Nanobody mutations against a Flavobacterium ArsR family transcriptional regulator

Target, an ArsR family transcriptional regulator from Flavobacterium (possibly a single domain): MLTESRVDILKIIHKNSKITIRELSENIGLSLSAIDKNLLFLKDLGILKRMKGANGGYWVIHFKLP

Starting nanobody, numbered sequentially along the chain: QVQLVESGGGLVQAGGSLRLSCGASGTGVSIFGAGWYRQASGKQRELVASITLFGSTNYADSVKGRFTISRDNAKNTVYLQMNSLKPEDTAVYYCKADVVRGRSFEDYWGQGTQVTVSS

Here is the predicted structure of the unmutated complex.
């Protein structure tokens, strides 16, 4: 299920793909542990992927349509 | 088990309007992204409109300015507002959605709804 927190995480990542776990925690008002659990859920589903770039990592949201 | 249920099809005069609905049934269901497709008799199914979780939309050239896709996340429902209908819009319209349920992220098709536009 895409809870309100999980949708909020995706919306923030969509606007800033380099956002940190700490910044997500601050923006959403959840603990670092809660953010980690939600990110793991989204990664396990294949919706979200962590990529490496030249200046650190970034997030990719995987869309199926079209 | 997830089902997509389309409604709102029917017979309409050219120049008229219809609104199609596509609801996702089941507990704990969330629509990630969705689209409306259509298939006219003897033709291949084609994408008409799509919408992302974030509200970004895309339209086939043949329907731009006449059709509007929208969504209501609280109702797990996707809509297609069809205005200024033409006989060439006659087709079976299908909803397709990427659905999250539990630890599943899969796409589904609806059964289709007939739209017939008479001159």
């Amino acid at each position: 299920m895409l809870t309100e927190s999980r949708v909020d995480i995706l919306k923030i990542i969509h606007k800033n793909s380099k956002i940190t776990i700490r910044e997500l925690s601050e923006n959403i008002g959840l603990s670092l542990s809660a953010i980690d659990k939600n990110l793991l859920f989204l990664k396990d589903l294949g919706i979200l992927k962590r990529m490496k770039g030249a200046n650190g990592g970034y997030w990719v949201i995987h869309f199926k349509l079209p | 088990q997830v089902q997509l249920v389309e409604s709102g099809g029917g017979l309409v005069q050219a120049g008229g309007s219809l609104r199609l609905s596509c609801g996702a049934s089941g507990t704990g269901v969330s629509i990630f992204g969705a689209g409306w497709y259509r298939q006219a008799s003897g033709k291949q199914r084609e994408l008409v409109a799509s919408i992302t979780l974030f509200g970004s939309t895309n339209y086939a050239d043949s329907v731009k300015g006449r059709f509007t896709i929208s969504r209501d996340n609280a109702k797990n429902t996707v809509y297609l507002q069809m205005n200024s209908l033409k006989p060439e819009d006659t087709a079976v319209y299908y909803c397709k959605a990427d659905v999250v349920r539990g630890r599943s992220f899969e796409d589904y098709w609806g059964q289709g709804t007939q739209v017939t536009v008479s001159s």

All structures and effects on binding were computed with a model, and none was measured.

The first variant carried F105L in CDR3. The binder's F105 had rested against target L45, I47 and K64, with a backbone hydrogen bond to K64. The predicted effect on affinity was beneficial, and the variant became the parent sequence. L105 kept only the packing against I47 and K64, while binder F32 gained contacts with target L2 and H62. The smaller hydrophobic side chain may have let CDR1 settle closer to the target.

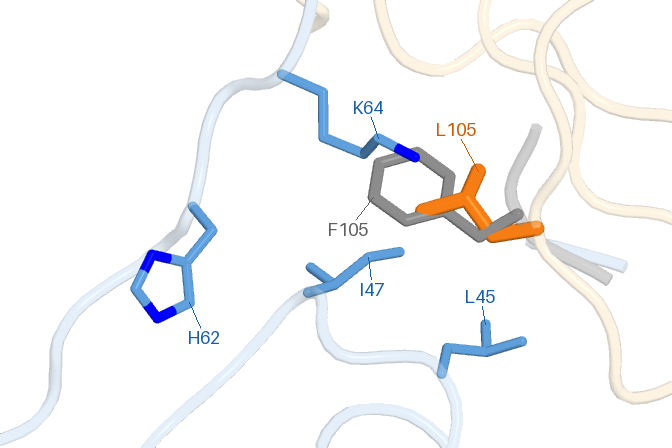
F105L beside target L45, I47, H62 and K64, with the old side chain in gray, the new one in orange and target residues in blue. Throughout, dashed lines are the polar contacts of just the one model drawn; the text follows the consensus of the predictions, so the two can differ.

A34V changed a CDR1 alanine that only grazed target L65. Predicted binding went down sharply, and the parent sequence was kept. Valine made no more contact with L65 than alanine had, so the contacts did not explain the loss. There may have been too little room for a branched side chain.

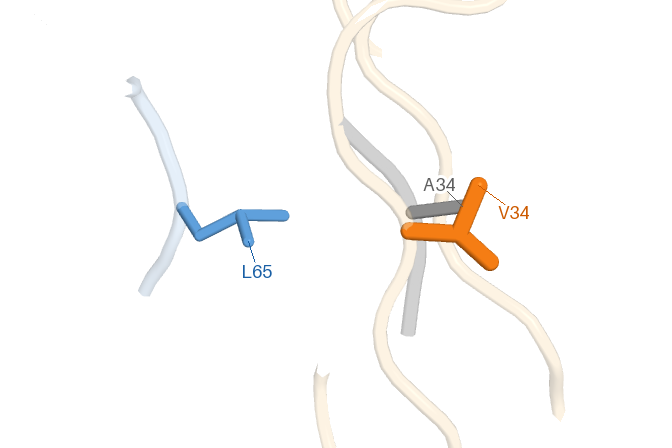
A34V beside target L65.

G28V in CDR1 was paired with L53M in CDR2. G28 had marginal contact with target M1, as did L53 with target L2 and L10. In silico, affinity declined relative to the parent sequence, and neither mutation was retained. V28 lay against M1 and M53 against target V7 and L10, but binder F32 lost target L2. The added packing may have displaced a more useful contact, though neither mutation could be blamed individually.

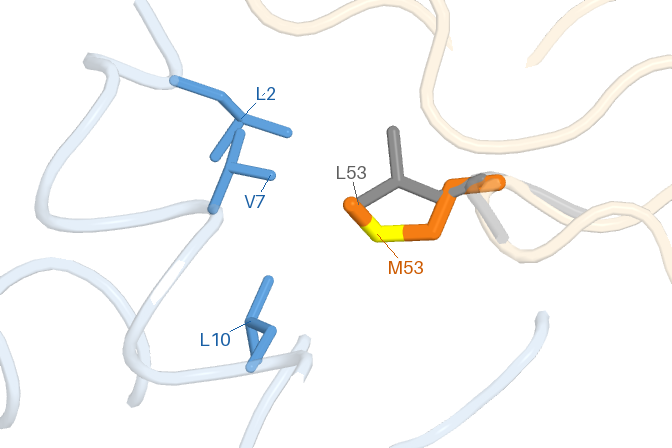
L53M with target L2, V7 and L10.

The next variant combined A34E with F54Y. A34 sat at the edge of target L65, while F54 in CDR2 nestled among target L10, K11, H14, I61 and F63. The pair was predicted to weaken the interaction greatly and was dropped. The complex could not be modelled reliably, leaving no new contacts to inspect. A charge at position 34 or a hydroxyl in the largely nonpolar site around position 54 could each have been costly.

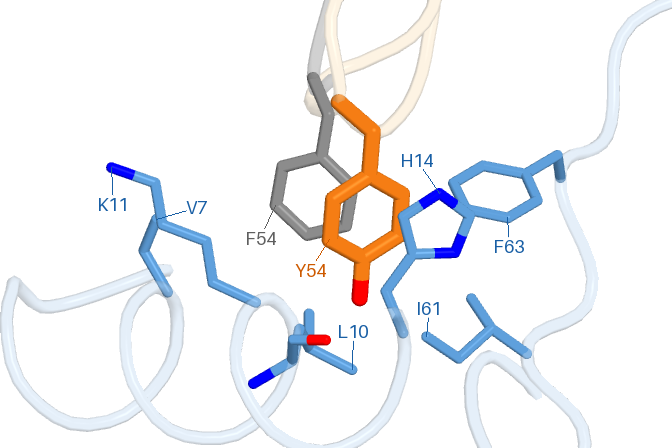
F54Y laid onto the parent sequence's pose, with target V7, L10, K11, H14, I61 and F63.

F54W enlarged the same ring, which touched target L10, K11, H14, I61 and F63. As a variant of the parent sequence, it was a much weaker predicted binder and was set aside. Tryptophan kept K11, H14 and I61 and formed a hydrogen bond to H14, but lost L10 and F63. The indole was probably too bulky to sit against those hydrophobic residues, and the new bond did not appear to compensate.

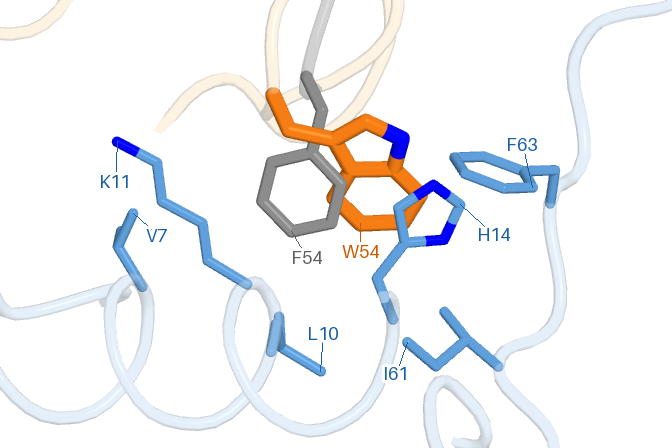
F54W among target V7, L10, K11, H14, I61 and F63.

F32Y and F54L were introduced together. F32 in CDR1 had contacted target L2, I47, H62 and F63, and F54 still met target L10, K11, H14, I61 and F63. In this variant, modelled recognition of the target improved over the parent sequence, and both mutations were carried forward. Y32 kept the ring's contacts, added target K64 and hydrogen-bonded to the backbone of H62. L54 held all its partners except I61, and binder L53 gained target L2. Binder K96 lost target L65, and binder G102 lost a backbone hydrogen bond with target M1. The tyrosine hydroxyl was a plausible source of the gain, but neither mutation was tested alone.

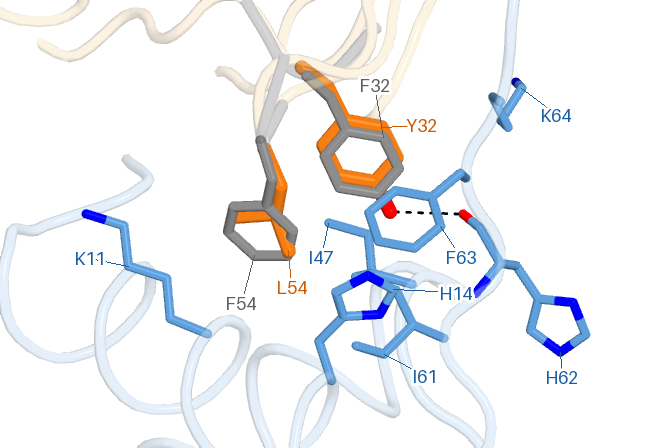
F32Y and F54L with target K11, H14, I47, I61, H62, F63 and K64.

L53R replaced a leucine that now leaned on target L2. The expected effect on affinity was strongly detrimental, so leucine stayed. No dependable binding pose emerged. A long, charged side chain was probably a poor match for this hydrophobic part of the target.

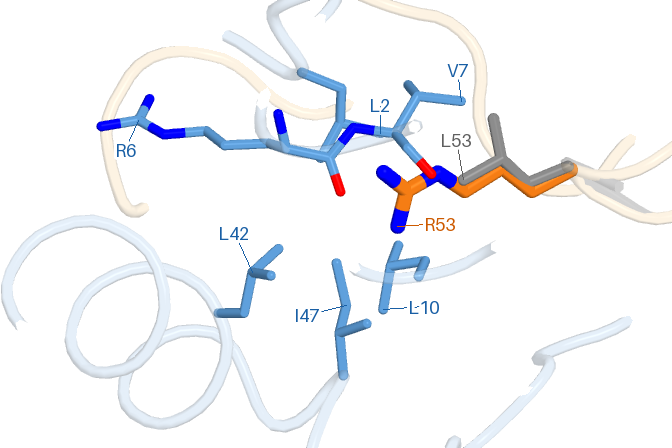
L53R laid onto the parent sequence's pose, with target L2, R6, V7, L10, L42 and I47.

A34K was combined with L105E. In this parent sequence A34 had no consistent target contact, and L105 lay against target K64. Computed binding went down steeply, and both mutations were discarded. The model could not place the variant with confidence. Lysine may have crowded position 34, glutamate may have spoiled nonpolar packing at position 105, or both.

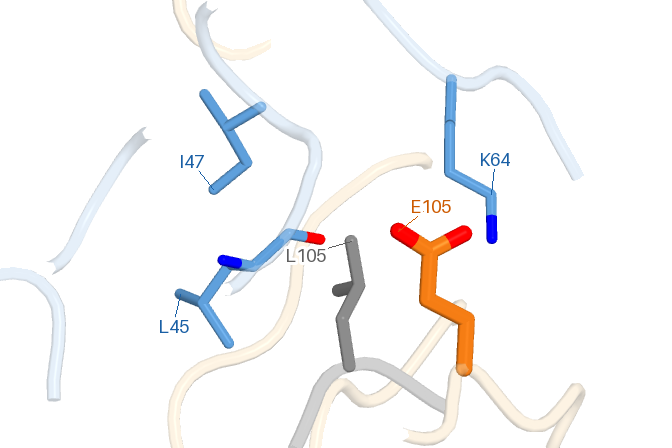
L105E laid onto the parent sequence's pose, with target L45, I47 and K64.

I51L altered a CDR2 residue that only brushed target L65. In silico, the variant's affinity was roughly on par with the parent sequence, which was left unchanged. Leucine touched L65 just as lightly, consistent with a conservative swap at a position contributing little to the interface.

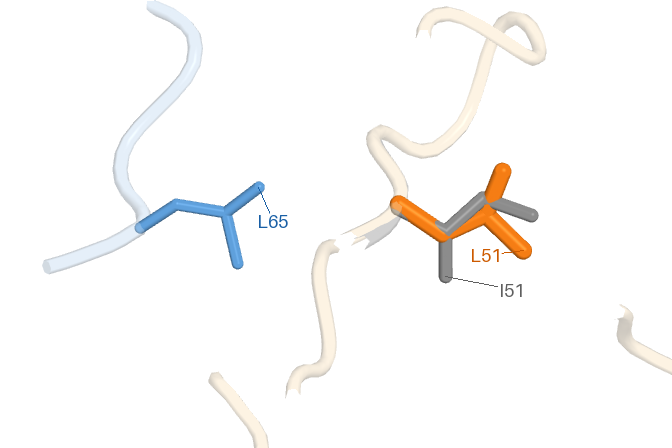
I51L beside target L65.

L105D changed the leucine resting on target K64. The mutation was predicted to weaken the interaction severely and was not kept. No trustworthy pose was obtained. Although an acid near a lysine might suggest a salt bridge, this position more likely needed hydrophobic contact with the lysine's aliphatic stem and nearby target I47.

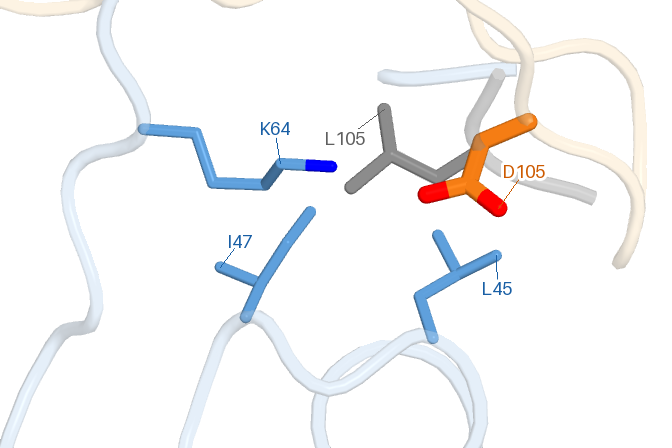
L105D laid onto the parent sequence's pose, with target L45, I47 and K64.

Y32I replaced the tyrosine that touched target L2, I47, H62, F63 and K64 and hydrogen-bonded to the H62 backbone. The variant was modelled as a far weaker binder than the parent sequence, and tyrosine was retained. Isoleucine reached only L2 and I47. Binder V100 also lost target L2, although binder G102 regained its backbone bond with target M1. An aromatic ring seemed necessary to reach the target's H62 to K64 stretch.

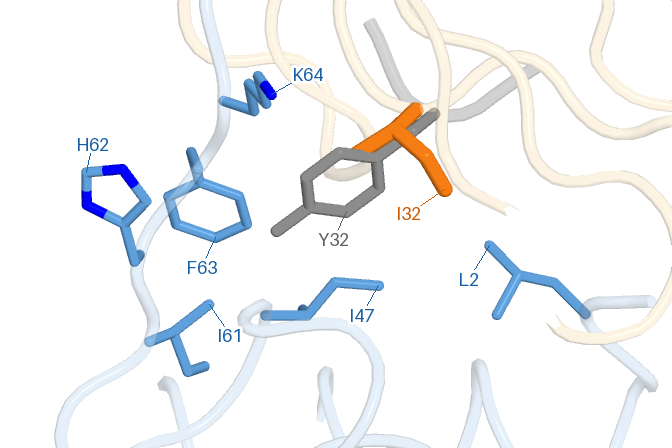
Y32I with target L2, I47, I61, H62, F63 and K64.

S56E changed a CDR2 serine that had no persistent contact with the target. In this variant, predicted recognition improved over the parent sequence, and the mutation was adopted. E56 lay against target H14 and formed a hydrogen bond with it, while binder Y37 and K96 picked up target L65. The longer side chain apparently reached a polar partner that serine could not.

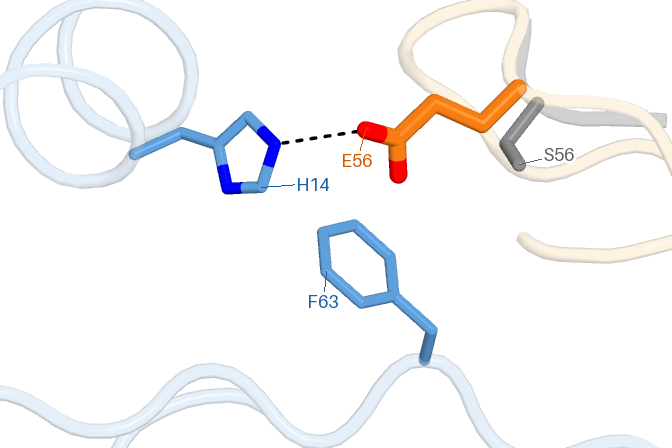
S56E with target H14 and F63.

G28I, A34G and D98Q came as a set. G28 and A34 had skimmed target M1 and L65, respectively, while D98 in CDR3 touched target K64 and hydrogen-bonded to the backbone of L65. Essentially no effect on affinity was predicted, and the parent sequence stood. I28 made fuller contact with M1, G34 remained marginal, and Q98 traded the aspartate's contacts for packing against L65. Binder L105 lost target K64. Gains and losses may have cancelled, or each may have been small.

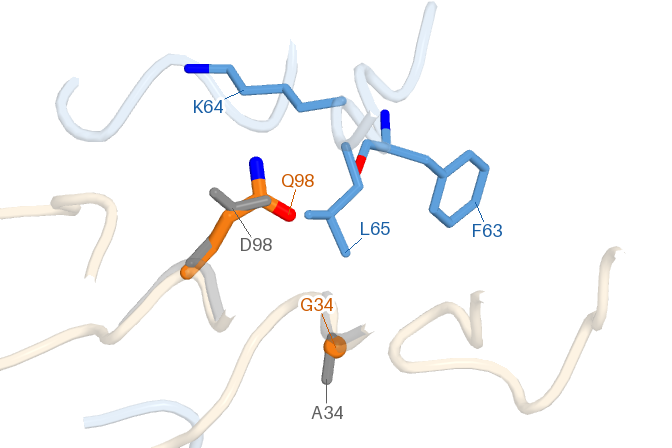
D98Q and A34G with target F63, K64 and L65.

A34L returned to the alanine at the fringe of target L65. Modelled binding went down markedly, and the mutation was rejected. Leucine still hardly met L65. Binder Y37 lost target L65 and binder L53 lost target L2, while binder G102 gained the backbone bond with target M1. As with valine, the extra bulk may have disturbed neighbouring binder residues without adding useful contact.

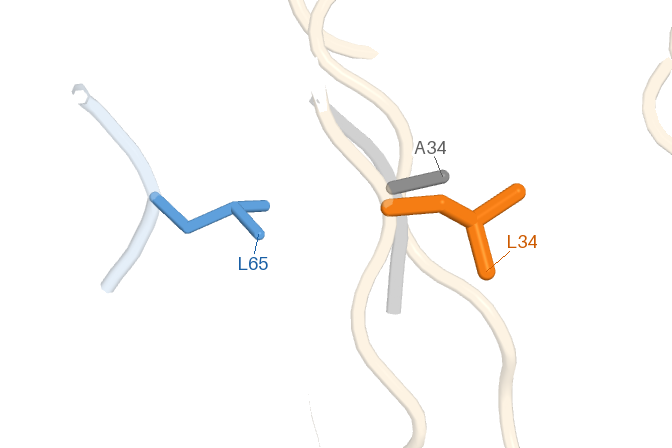
A34L beside target L65.

G33D added a side chain to a CDR1 glycine in faint contact with target F63 and L65. In silico, affinity declined relative to the parent sequence, so glycine stayed. D33 pressed against both residues and hydrogen-bonded to the backbone of target K64. However, binder Y37 and K96 lost their packing with L65, and binder D98 lost its bond to the L65 backbone. The aspartate may have nudged the target's C-terminal tail out of a better arrangement.

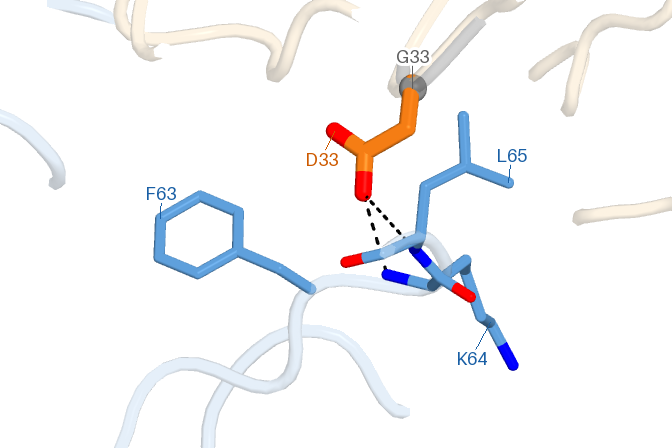
G33D with target F63, K64 and L65.

Another variant combined G28A, L53I and N58L. G28 had grazed target M1, L53 had rested on target L2 and V7, and N58 in CDR2 had no stable target contact. Together the mutations were predicted to strengthen the interaction, and all three were kept. A28 packed against M1, I53 contacted target V7 and F63, and L58 still had no regular partner. Binder Y37 lost target L65. A better hydrophobic fit at position 28 or 53 was plausible, but the three effects could not be separated.

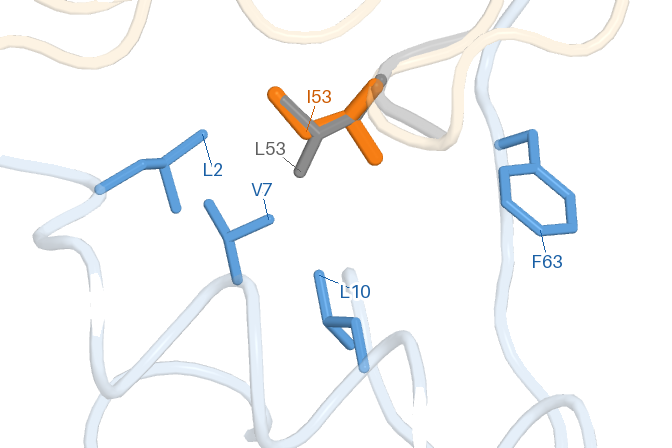
L53I with target L2, V7, L10 and F63.

That variant was the best design overall, carrying G28A, F32Y, L53I, F54L, S56E, N58L and F105L. Its predicted binding was far better than the starting nanobody's, and its interface was modelled with confidence.

Final sequence: QVQLVESGGGLVQAGGSLRLSCGASGTAVSIYGAGWYRQASGKQRELVASITILGETLYADSVKGRFTISRDNAKNTVYLQMNSLKPEDTAVYYCKADVVRGRSLEDYWGQGTQVTVSS

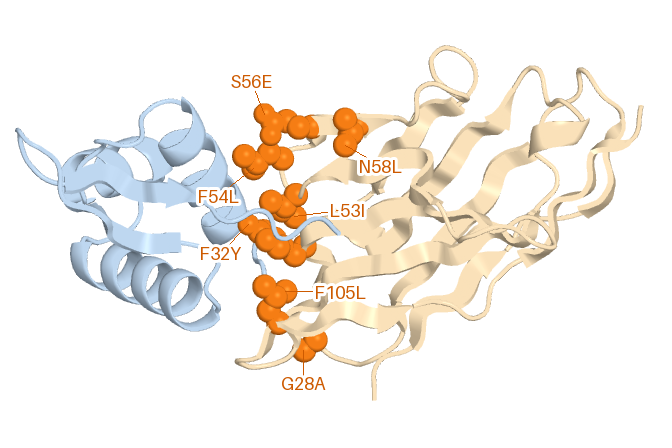
The whole final complex, with the target in pale blue, the binder in pale orange and side chains that differ from the start as orange spheres.

Overall, the predictions favored a largely hydrophobic binder surface with a few well-placed polar groups. Position 32 suited an aromatic ring spanning target L2, I47 and H62 to K64, with tyrosine adding a hydrogen bond to the target backbone. Position 105 suited leucine against target I47 and K64, and position 56 suited a glutamate reaching target H14. The best design also had medium-sized aliphatic residues at 53 and 54, covering target V7, L10, K11, H14 and F63, although both arrived with other mutations. Binder S30, T52, V100 and R103, the last in a salt bridge with target D44, were in the interface at both start and finish but were never varied.

The predictions argued against residues larger than alanine at binder position 34, aspartate at 33, loss of the ring at 32, arginine at 53, tryptophan at 54 and acids at 105. They favored adding hydrogen bonds where the existing packing was largely preserved, as with S56E, over bonds gained at its expense, as with F54W and G33D.